# Mutations in a nanobody modelled against a Sphaerotilus class II cytochrome c

The nanobody covered a largely helical surface of a class II cytochrome c from Sphaerotilus, rich in arginine and bordered by loops. All structures were computed rather than measured, so every effect on binding is a prediction.

Target sequence: MFSRSLLMLAGAGTLALTLAGCSAEPADTHPDQPVTKRREIFKSFTRSFEPIGQVARDRKPYQAAEFLAQAQALQKLADQPWALFPADSNYPPTRALSAVWDKPAEFAQASADYRQKVDALVAAAQGSDLDRIKAAVSQVEGSCRSCHDAFRKP

Starting nanobody: QVQLQESGGGLVQAGGSLRLSCAASGSLNRFFTIGWYRQAPGKEREQVAGINMDGDTDYADSVKGRFTISRDNDTVYLQMNSLKPEDTAVYYCAAADGLVGSGVEDMDYWGQGTQVTVSS

In silico complex, binder last:
């Protein structure tokens, strides 16, 4: 029942689009497509976080209920990608470095640090102290950067 | 302190191509957003193209389909095809430490710029 999803992900349907748009990146041919799935989840982290970051840098006004909802949405995403790094998933188009599999305890610690920082952001967002909220946002950004420095290709 | 340096600007005829490069004084991998911006004489600086930490790209409507942003560990590129006289400007690369978007006001670090002149 698996490989239907490979076909349904329309490798066929988008073949002309991939050749027209950007044909440099190979398709994810793994039956469970862990590379595709985890990359989509990381894109969702970015989309979910951008308005949070804009508030923290005073680019958008702080609205407490909206900000808390956005922090909680990020929190629900934060647990999702870590099971999507099986040992056979270090193949193009992954952007993960081999350190993910060579240093699994360090990777798990980076994952845990990120999740802890997101939890702290949600906790800060339940209060009214914008300076604490901004500090919590900065901590989340730092955990993203640390993980990328150690485990992600440019 | 992060330092960005653009290169590859110059004079080109309309319909021609140029490739801009921006070298960083360290790994680009730690920036959440890197982009190209331009400022024509008498105009405000505007975004041309951006690339975020997920590899997602964004383009100004005026350059879609003609310009391509790309990057490696320490260099970001702008491939500019089908150049038009209205593309004449000083081009800047810029990078953001925060995950805040790709607007001019969002960038933390700026290069000194490289002139692109497109003759008709």
């Amino acid at each position: 029942m698996f490989s239907r999803s490979l076909l349904m992900l329309a490798g066929a349907g988008t073949l002309a689009l991939t050749l027209a748009g950007c044909s440099a990146e190979p398709a994810d041919t793994h039956p469970d497509q862990p590379v595709t799935k985890r990359r989509e989840i990381f894109k969702s982290f970015t989309r979910s976080f951008e308005p949070i970051g804009q508030v923290a840098r005073d680019r958008k006004p702080y609205q407490a209920a909206e900000f808390l909802a956005q922090a909680q949405a990020l929190q629900k995403l934060a647990d999702q990608p870590w099971a999507l790094f099986p040992a056979d998933s270090n193949y193009p188009p992954t952007r993960a470095l081999s350190a993910v599999w060579d240093k699994p305890a360090e990777f798990a610690q980076a994952s845990a640090d990120y999740r802890q920082k997101v939890d702290a952001l949600v906790a800060a967002a339940q209060g009214s102290d914008l300076d604490r909220i901004k500090a919590a946002v900065s901590q989340v950004e730092g955990s993203c950067r640390s993980c990328h420095d150690a485990f992600r290709k440019p | 302190q992060v330092q960005l340096q653009e290169s590859g600007g110059g004079l080109v005829q309309a319909g021609g191509s140029l490739r801009l490069s921006c070298a960083a004084s360290g790994s680009l991998n730690r920036f959440f957003t890197i982009g190209w911006y331009r400022q024509a004489p008498g105009k405000e600086r505007e975004q041309v193209a951006g690339i975020n930490m997920d590899g997602d790209t964004d383009y100004a409507d005026s350059v879609k389909g003609r310009f391509t942003i790309s990057r490696d560990n320490d260099t970001v590129y702008l491939q500019m095809n089908s150049l038009k006289p209205e593309d004449t400007a000083v081009y800047y690369c810029a990078a953001a430490d925060g995950l805040v978007g790709s607007g001019v006001e969002d960038m933390d670090y700026w290069g000194q710029g490289t002139q692109v002149t497109v003759s008709s």

Residues are numbered sequentially along each chain, without an antibody numbering scheme. Initially, CDR1 lay against target Glu141, Cys144 and Arg145, CDR2 against target Lys43, Thr46, Arg95, His148 and Arg152, and CDR3 along the target stretch from Thr46 to Arg59. Each mutant was made from, and compared with, the best design so far, and all mutated residues belong to the nanobody.

## Arg30Lys

Arg30 in CDR1 hydrogen-bonded through its backbone to target Arg145. The predicted effect of lysine was neutral, and the mutation was not kept. Lys30 made the same bond, as expected for a contact that needs no particular side chain.

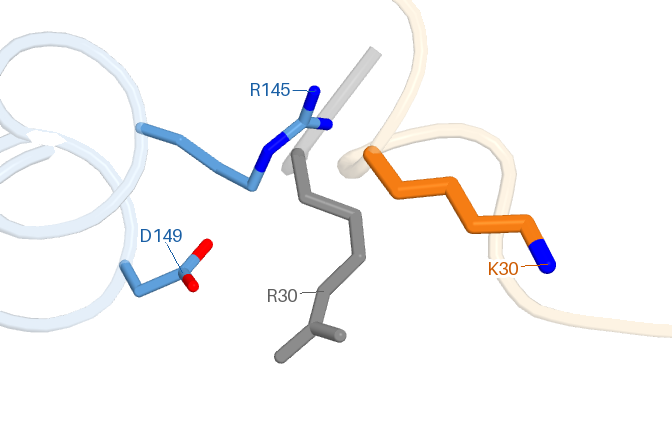
Arg30Lys beside target Arg145 and Asp149, with the old side chain gray, the new one orange and target residues blue. Dashes in these pictures mark polar contacts in a single prediction; only those that persist from model to model count as bonds in the text.

## Gly55Asp and Asp106Tyr

Gly55 in CDR2 only grazed target Arg95, while Asp106 in CDR3 formed a salt bridge with target Arg59. Together, the mutations moved predicted binding sharply upward, and this mutant became the best design so far.

Asp55 formed a salt bridge with target Arg95. Tyr106 rested against target Gln54 and Arg59 and hydrogen-bonded to the glutamine. An acid complements arginine, and an aromatic ring can cover long polar side chains, so either mutation could have contributed.

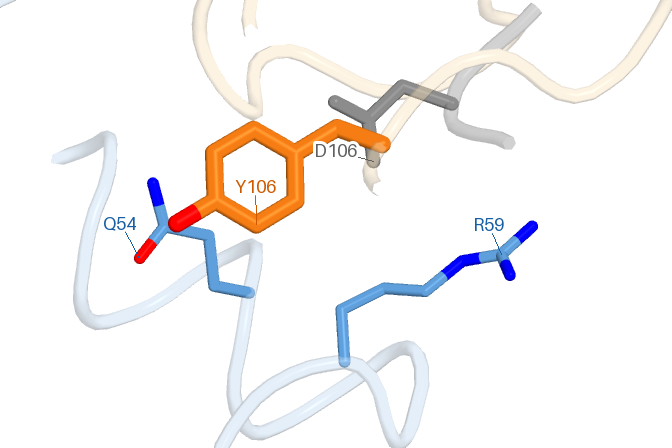
Asp106Tyr with target Gln54 and Arg59.

## Leu99Tyr

Leu99 in CDR3 lay against target Thr46 and Phe49, with a backbone hydrogen bond to target Glu141. With tyrosine, binding probably deteriorated, and leucine stayed. Tyr99 reached target Cys144 but lacked the backbone bond, and nanobody Tyr106 lost its bond to target Gln54. The long, hydroxyl-tipped ring may have fitted this largely nonpolar patch poorly.

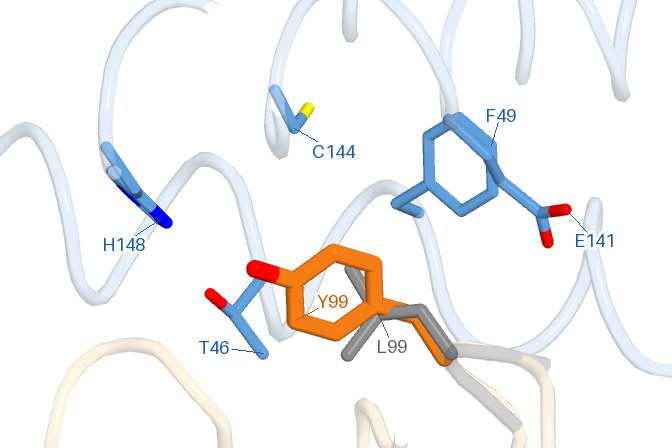
Leu99Tyr among target Thr46, Phe49, Glu141, Cys144 and His148.

## Asn29Ser and Asp55Gly

Asn29 in CDR1 made a backbone hydrogen bond to target Arg145, and Asp55 paired with target Arg95. The combined effect was computed to be neutral, and neither mutation was adopted. Both interactions disappeared, leaving only marginal contacts. This suggested that Tyr106 supplied much of the earlier gain, although the accompanying Asn29Ser left that uncertain.

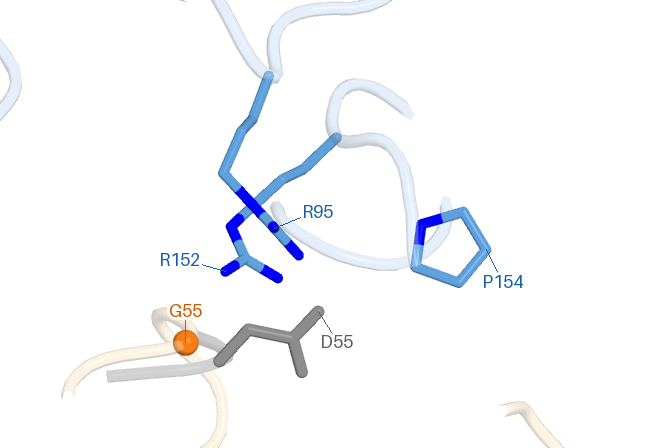
Asp55Gly near target Arg95, Arg152 and Pro154.

## Asp56Ala

Asp56 in CDR2 touched target Lys43, though no longer through the salt bridge of the starting design. Alanine shifted predicted binding in neither direction and was not retained. Ala56 still touched the lysine while neighbouring CDR2 contacts rearranged, so the carboxylate appeared dispensable.

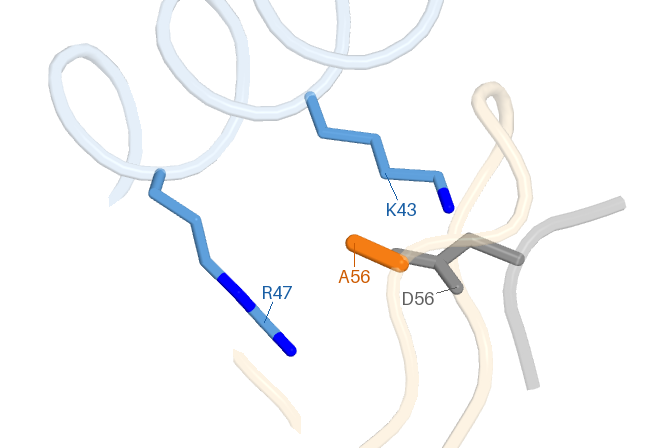
Asp56Ala with target Lys43 and Arg47.

## Tyr106Trp

Tyr106 covered target Gln54 and Arg59 and hydrogen-bonded to the former. For the tryptophan mutant, binding was expected to weaken, and tyrosine remained. Trp106 touched both residues without the hydrogen bond. That loss need not have been the cause, since the bulkier indole may simply have sat less well.

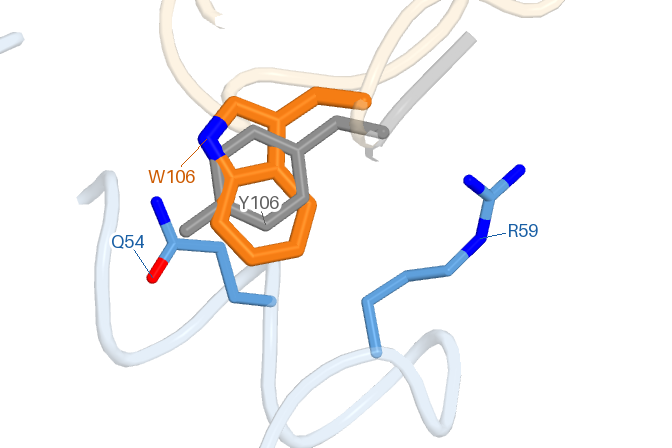
Tyr106Trp against target Gln54 and Arg59.

## Phe32Val

Phe32 in CDR1 leaned on target Glu141 and Arg145. Valine was predicted to be unfavorable and was rejected. Val32 scarcely reached the arginine, and nanobody Asp54 lost its bonds to target His148 and Arg152. The short side chain probably could not replace the ring's broad contact with the helix.

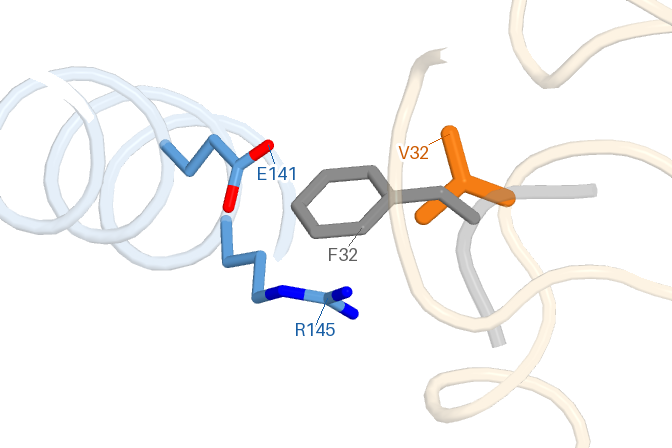
Phe32Val beside target Glu141 and Arg145.

## Gly101Leu

Gly101 in CDR3 made only glancing contact with target Glu50. Leucine sent predicted binding steeply downward and was discarded. The complex could not be modelled reliably, so no contacts explained the result. The loop may have needed glycine's small size or its unusual backbone freedom.

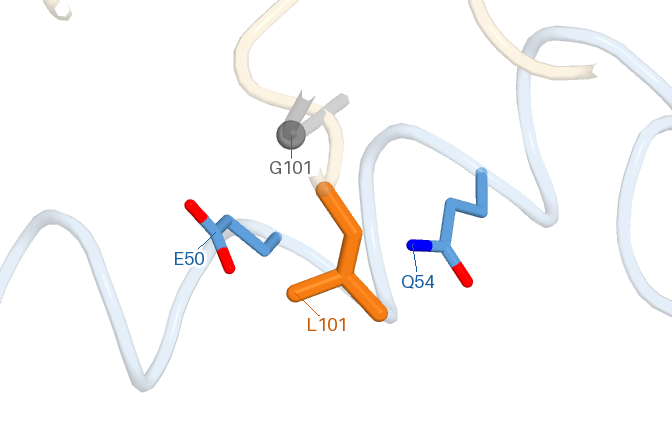
Gly101Leu near target Glu50 and Gln54.

## Tyr106Glu

Tyr106, with its ring across target Gln54 and Arg59, was changed to glutamate. Binding probably declined, and the mutation was dropped. Glu106 formed a salt bridge with Arg59 but left Gln54, and nanobody Asn29 and Asp54 lost hydrogen bonds. Covering both target side chains seemed more valuable than pairing with the arginine's charge.

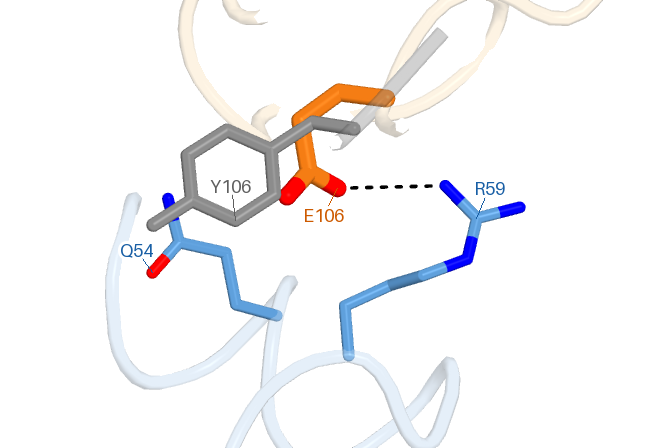
Tyr106Glu with target Gln54 and Arg59.

## Asp54Ser

Asp54 in CDR2 hydrogen-bonded to target Thr46 and His148, and through its backbone to target Arg152. The computed effect of serine was favorable, making this mutant the best design so far.

Ser54 bonded to the backbone of target Phe42 and nestled against target Lys43 and Thr46. Nanobody Asn52 gained a bond to target Thr46, Met53 reached target Cys144, and Leu99 reached target Glu50. Burying a carboxylate is costly, so an uncharged residue may have let the loop settle more comfortably.

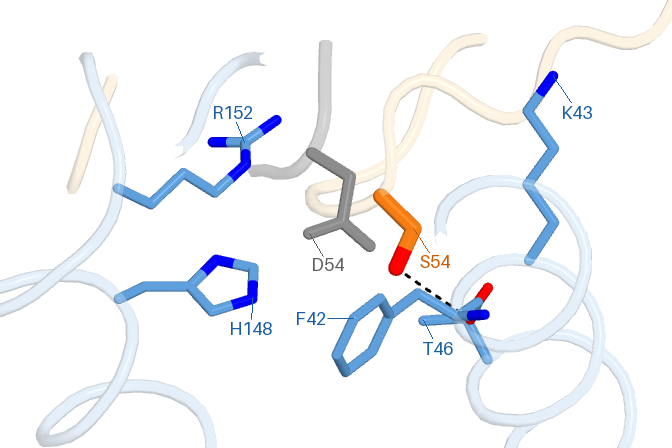
Asp54Ser among target Phe42, Lys43, Thr46, His148 and Arg152.

## Tyr106Phe

The hydroxyl of Tyr106 offered a hydrogen bond to target Gln54, while its ring met Gln54 and Arg59. Phenylalanine left predicted binding about level and was not carried forward. Phe106 kept the ring contacts without the bond. Together with the tryptophan and glutamate mutants, this pointed to a six-membered aromatic ring as the useful feature.

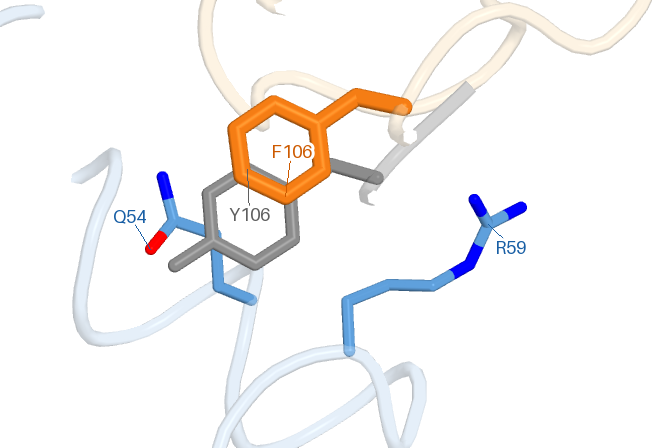
Tyr106Phe against target Gln54 and Arg59.

## Val100Ile and Glu105Ile

In CDR3, Val100 sat against target Gly53 and Gln54, with a backbone bond to the latter, and Glu105 brushed target Arg59. For the double mutant, binding was expected to worsen, and it was set aside.

Ile100 kept the bond but exchanged target Gly53 for Arg57, and Ile105 made no lasting contact. Nanobody Val104 took over from Tyr106 against target Gln54 and Arg59. Displacement of the ring could explain the decline, though neither mutation could be singled out.

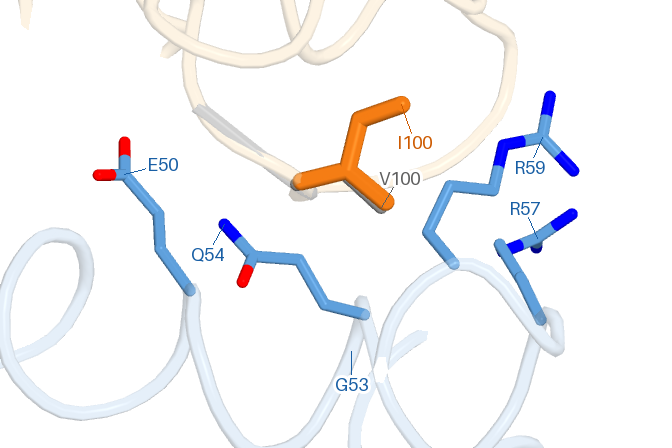
Val100Ile with target Glu50, Gly53, Gln54, Arg57 and Arg59.

## Gly98Ala and Val100Trp

Gly98 in CDR3 lightly touched target Arg57 and Glu141, and Val100 lay over target Gly53 and Gln54. The pair of mutations was predicted to be strongly unfavorable and was not kept.

Ala98 made little contact. Trp100 retained the backbone bond but lay against target Arg57 and Arg59, while nanobody Tyr106 lost its close fit to target Gln54. An oversized residue at 100, the loss of a flexible glycine, or both may have distorted the loop.

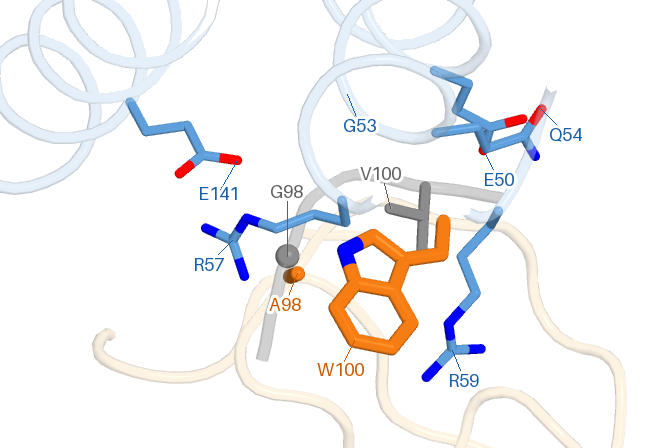
Gly98Ala and Val100Trp near target Gly53, Gln54, Arg57, Arg59 and Glu141.

## Asn29Ser

In the best design so far, Asn29 only skimmed target Pro154. Serine, now tested alone, produced no clear movement in predicted binding and was not adopted. Ser29 made a backbone bond to target Arg145, a contact that had come and gone between mutants and apparently mattered little.

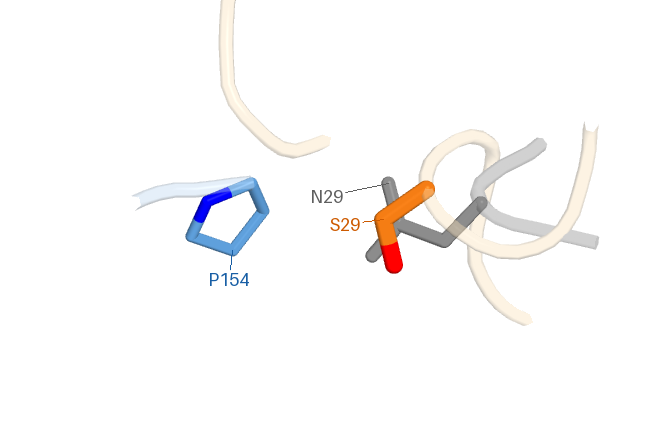
Asn29Ser near target Pro154.

## Asp55Thr and Gly101Ala

Asp55 now formed salt bridges with target Arg95 and Arg152, while Gly101 grazed target Glu50. With both replaced, binding probably deteriorated severely, and the mutant was rejected.

Thr55 touched target Arg95 without a salt bridge, and Ala101 hardly met target Gln54. Nanobody Val100 lost target Gly53, and Asn52 and Met53 also lost contacts. Because removing Asp55 had been tolerated earlier and replacing Gly101 had not, alanine was the likelier cause, although it was not tested alone.

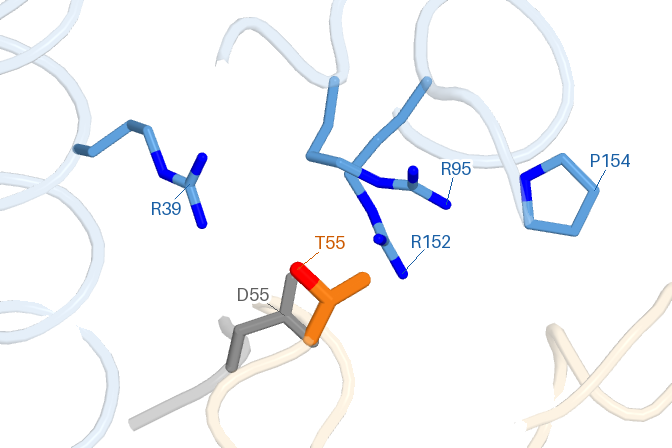
Asp55Thr with target Arg39, Arg95, Arg152 and Pro154.

## Met53His

Met53 in CDR2 rested on target Cys144 and His148, with a backbone bond to target Arg152. Histidine was unfavorable for modelled binding, so methionine stayed. His53 hydrogen-bonded to target His148 but lost the other partners, and nanobody Asn52 and Ser54 lost contacts with target Thr46. A flexible, nonpolar chain probably filled this space better than a rigid, polar ring.

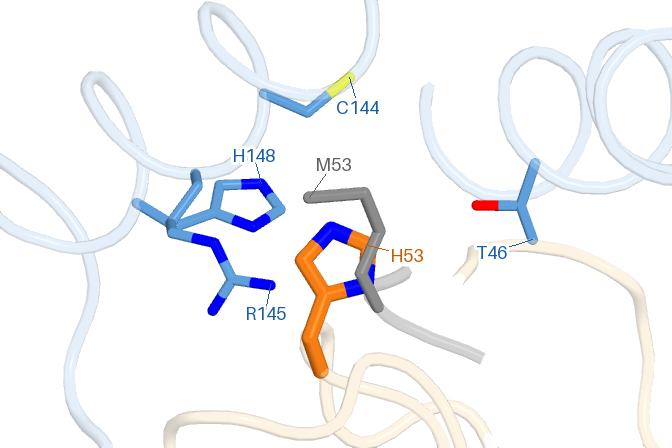
Met53His among target Thr46, Cys144, Arg145 and His148.

## Asn52Gln and Leu99Phe

Asn52 in CDR2 hydrogen-bonded to target Thr46, and Leu99 contacted target Thr46, Phe49 and Glu50. Predicted binding moved neither up nor down, and neither mutation was retained.

Gln52 merely touched the threonine, whose hydrogen bond passed to nanobody Ser54. Phe99 exchanged target Glu50 for Cys144. Unless the mutations offset each other, position 99 tolerated a ring, suggesting that the hydroxyl had been tyrosine's drawback.

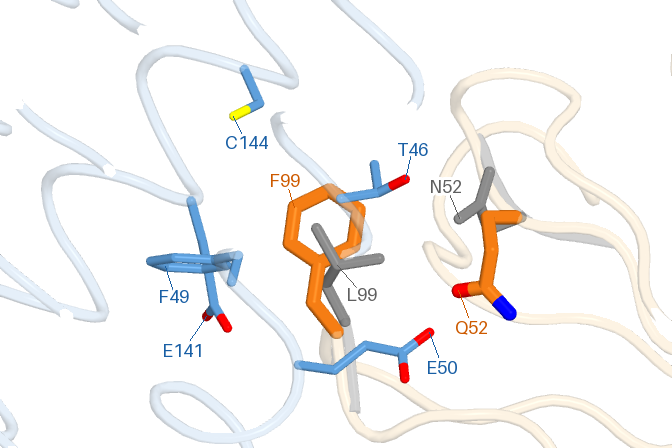
Asn52Gln and Leu99Phe with target Thr46, Phe49, Glu50, Glu141 and Cys144.

## Ser54Ile

Ser54 bonded to the backbone of target Phe42 and touched target Lys43 and Thr46. For the isoleucine mutant, binding probably remained unchanged, and serine was kept. Ile54 fitted against all three residues and made a backbone bond to target Arg152. Serine's advantage over aspartate therefore seemed to lie more in its lack of charge than in its size or hydroxyl.

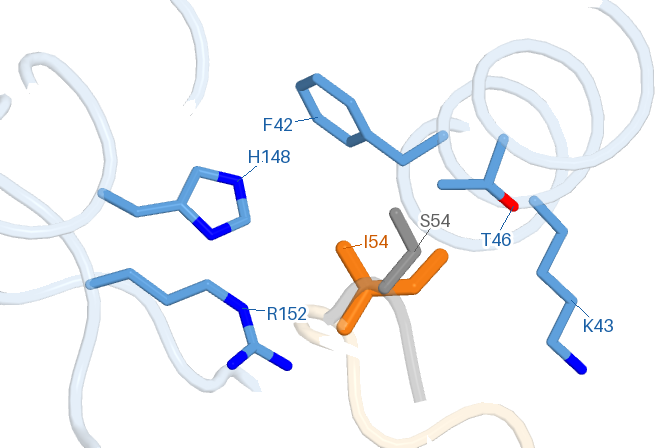
Ser54Ile among target Phe42, Lys43, Thr46, His148 and Arg152.

## The final design and what the predictions favor

The best design overall carried Asp54Ser, Gly55Asp and Asp106Tyr. It was predicted to bind far better than the starting nanobody, with moderate confidence in the modelled interface.

Final nanobody: QVQLQESGGGLVQAGGSLRLSCAASGSLNRFFTIGWYRQAPGKEREQVAGINMSDDTDYADSVKGRFTISRDNDTVYLQMNSLKPEDTAVYYCAAADGLVGSGVEYMDYWGQGTQVTVSS

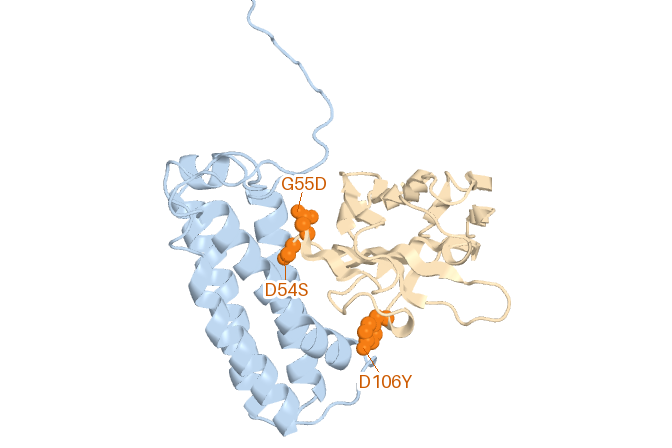
The final complex, with the target pale blue, the nanobody pale orange and the side chains that differ from the start as orange spheres.

Despite the target's many arginines, the predictions favored well-fitted, uncharged side chains at the main contacts. In CDR3, these were tyrosine or phenylalanine at 106 across target Gln54 and Arg59, and leucine, or possibly phenylalanine, at 99 against target Thr46 and Phe49. Valine at 100 and glycine at 98 and 101 appeared safest, although only position 101 was tested alone.

In the other loops, the predictions favored Phe32 against target Glu141 and Arg145, Met53 against target Cys144 and His148, and serine or isoleucine at 54 beside target Phe42, Lys43 and Thr46. Asp55 complemented target Arg95 and Arg152, but its own benefit was not established. Positions 29, 30 and 56 tolerated the substitutions tried.

The changes to avoid, according to the predictions, were an acid at 54 or 106, tryptophan at 106, tyrosine at 99, histidine at 53, a short side chain at 32 and, above all, added bulk around positions 100 and 101.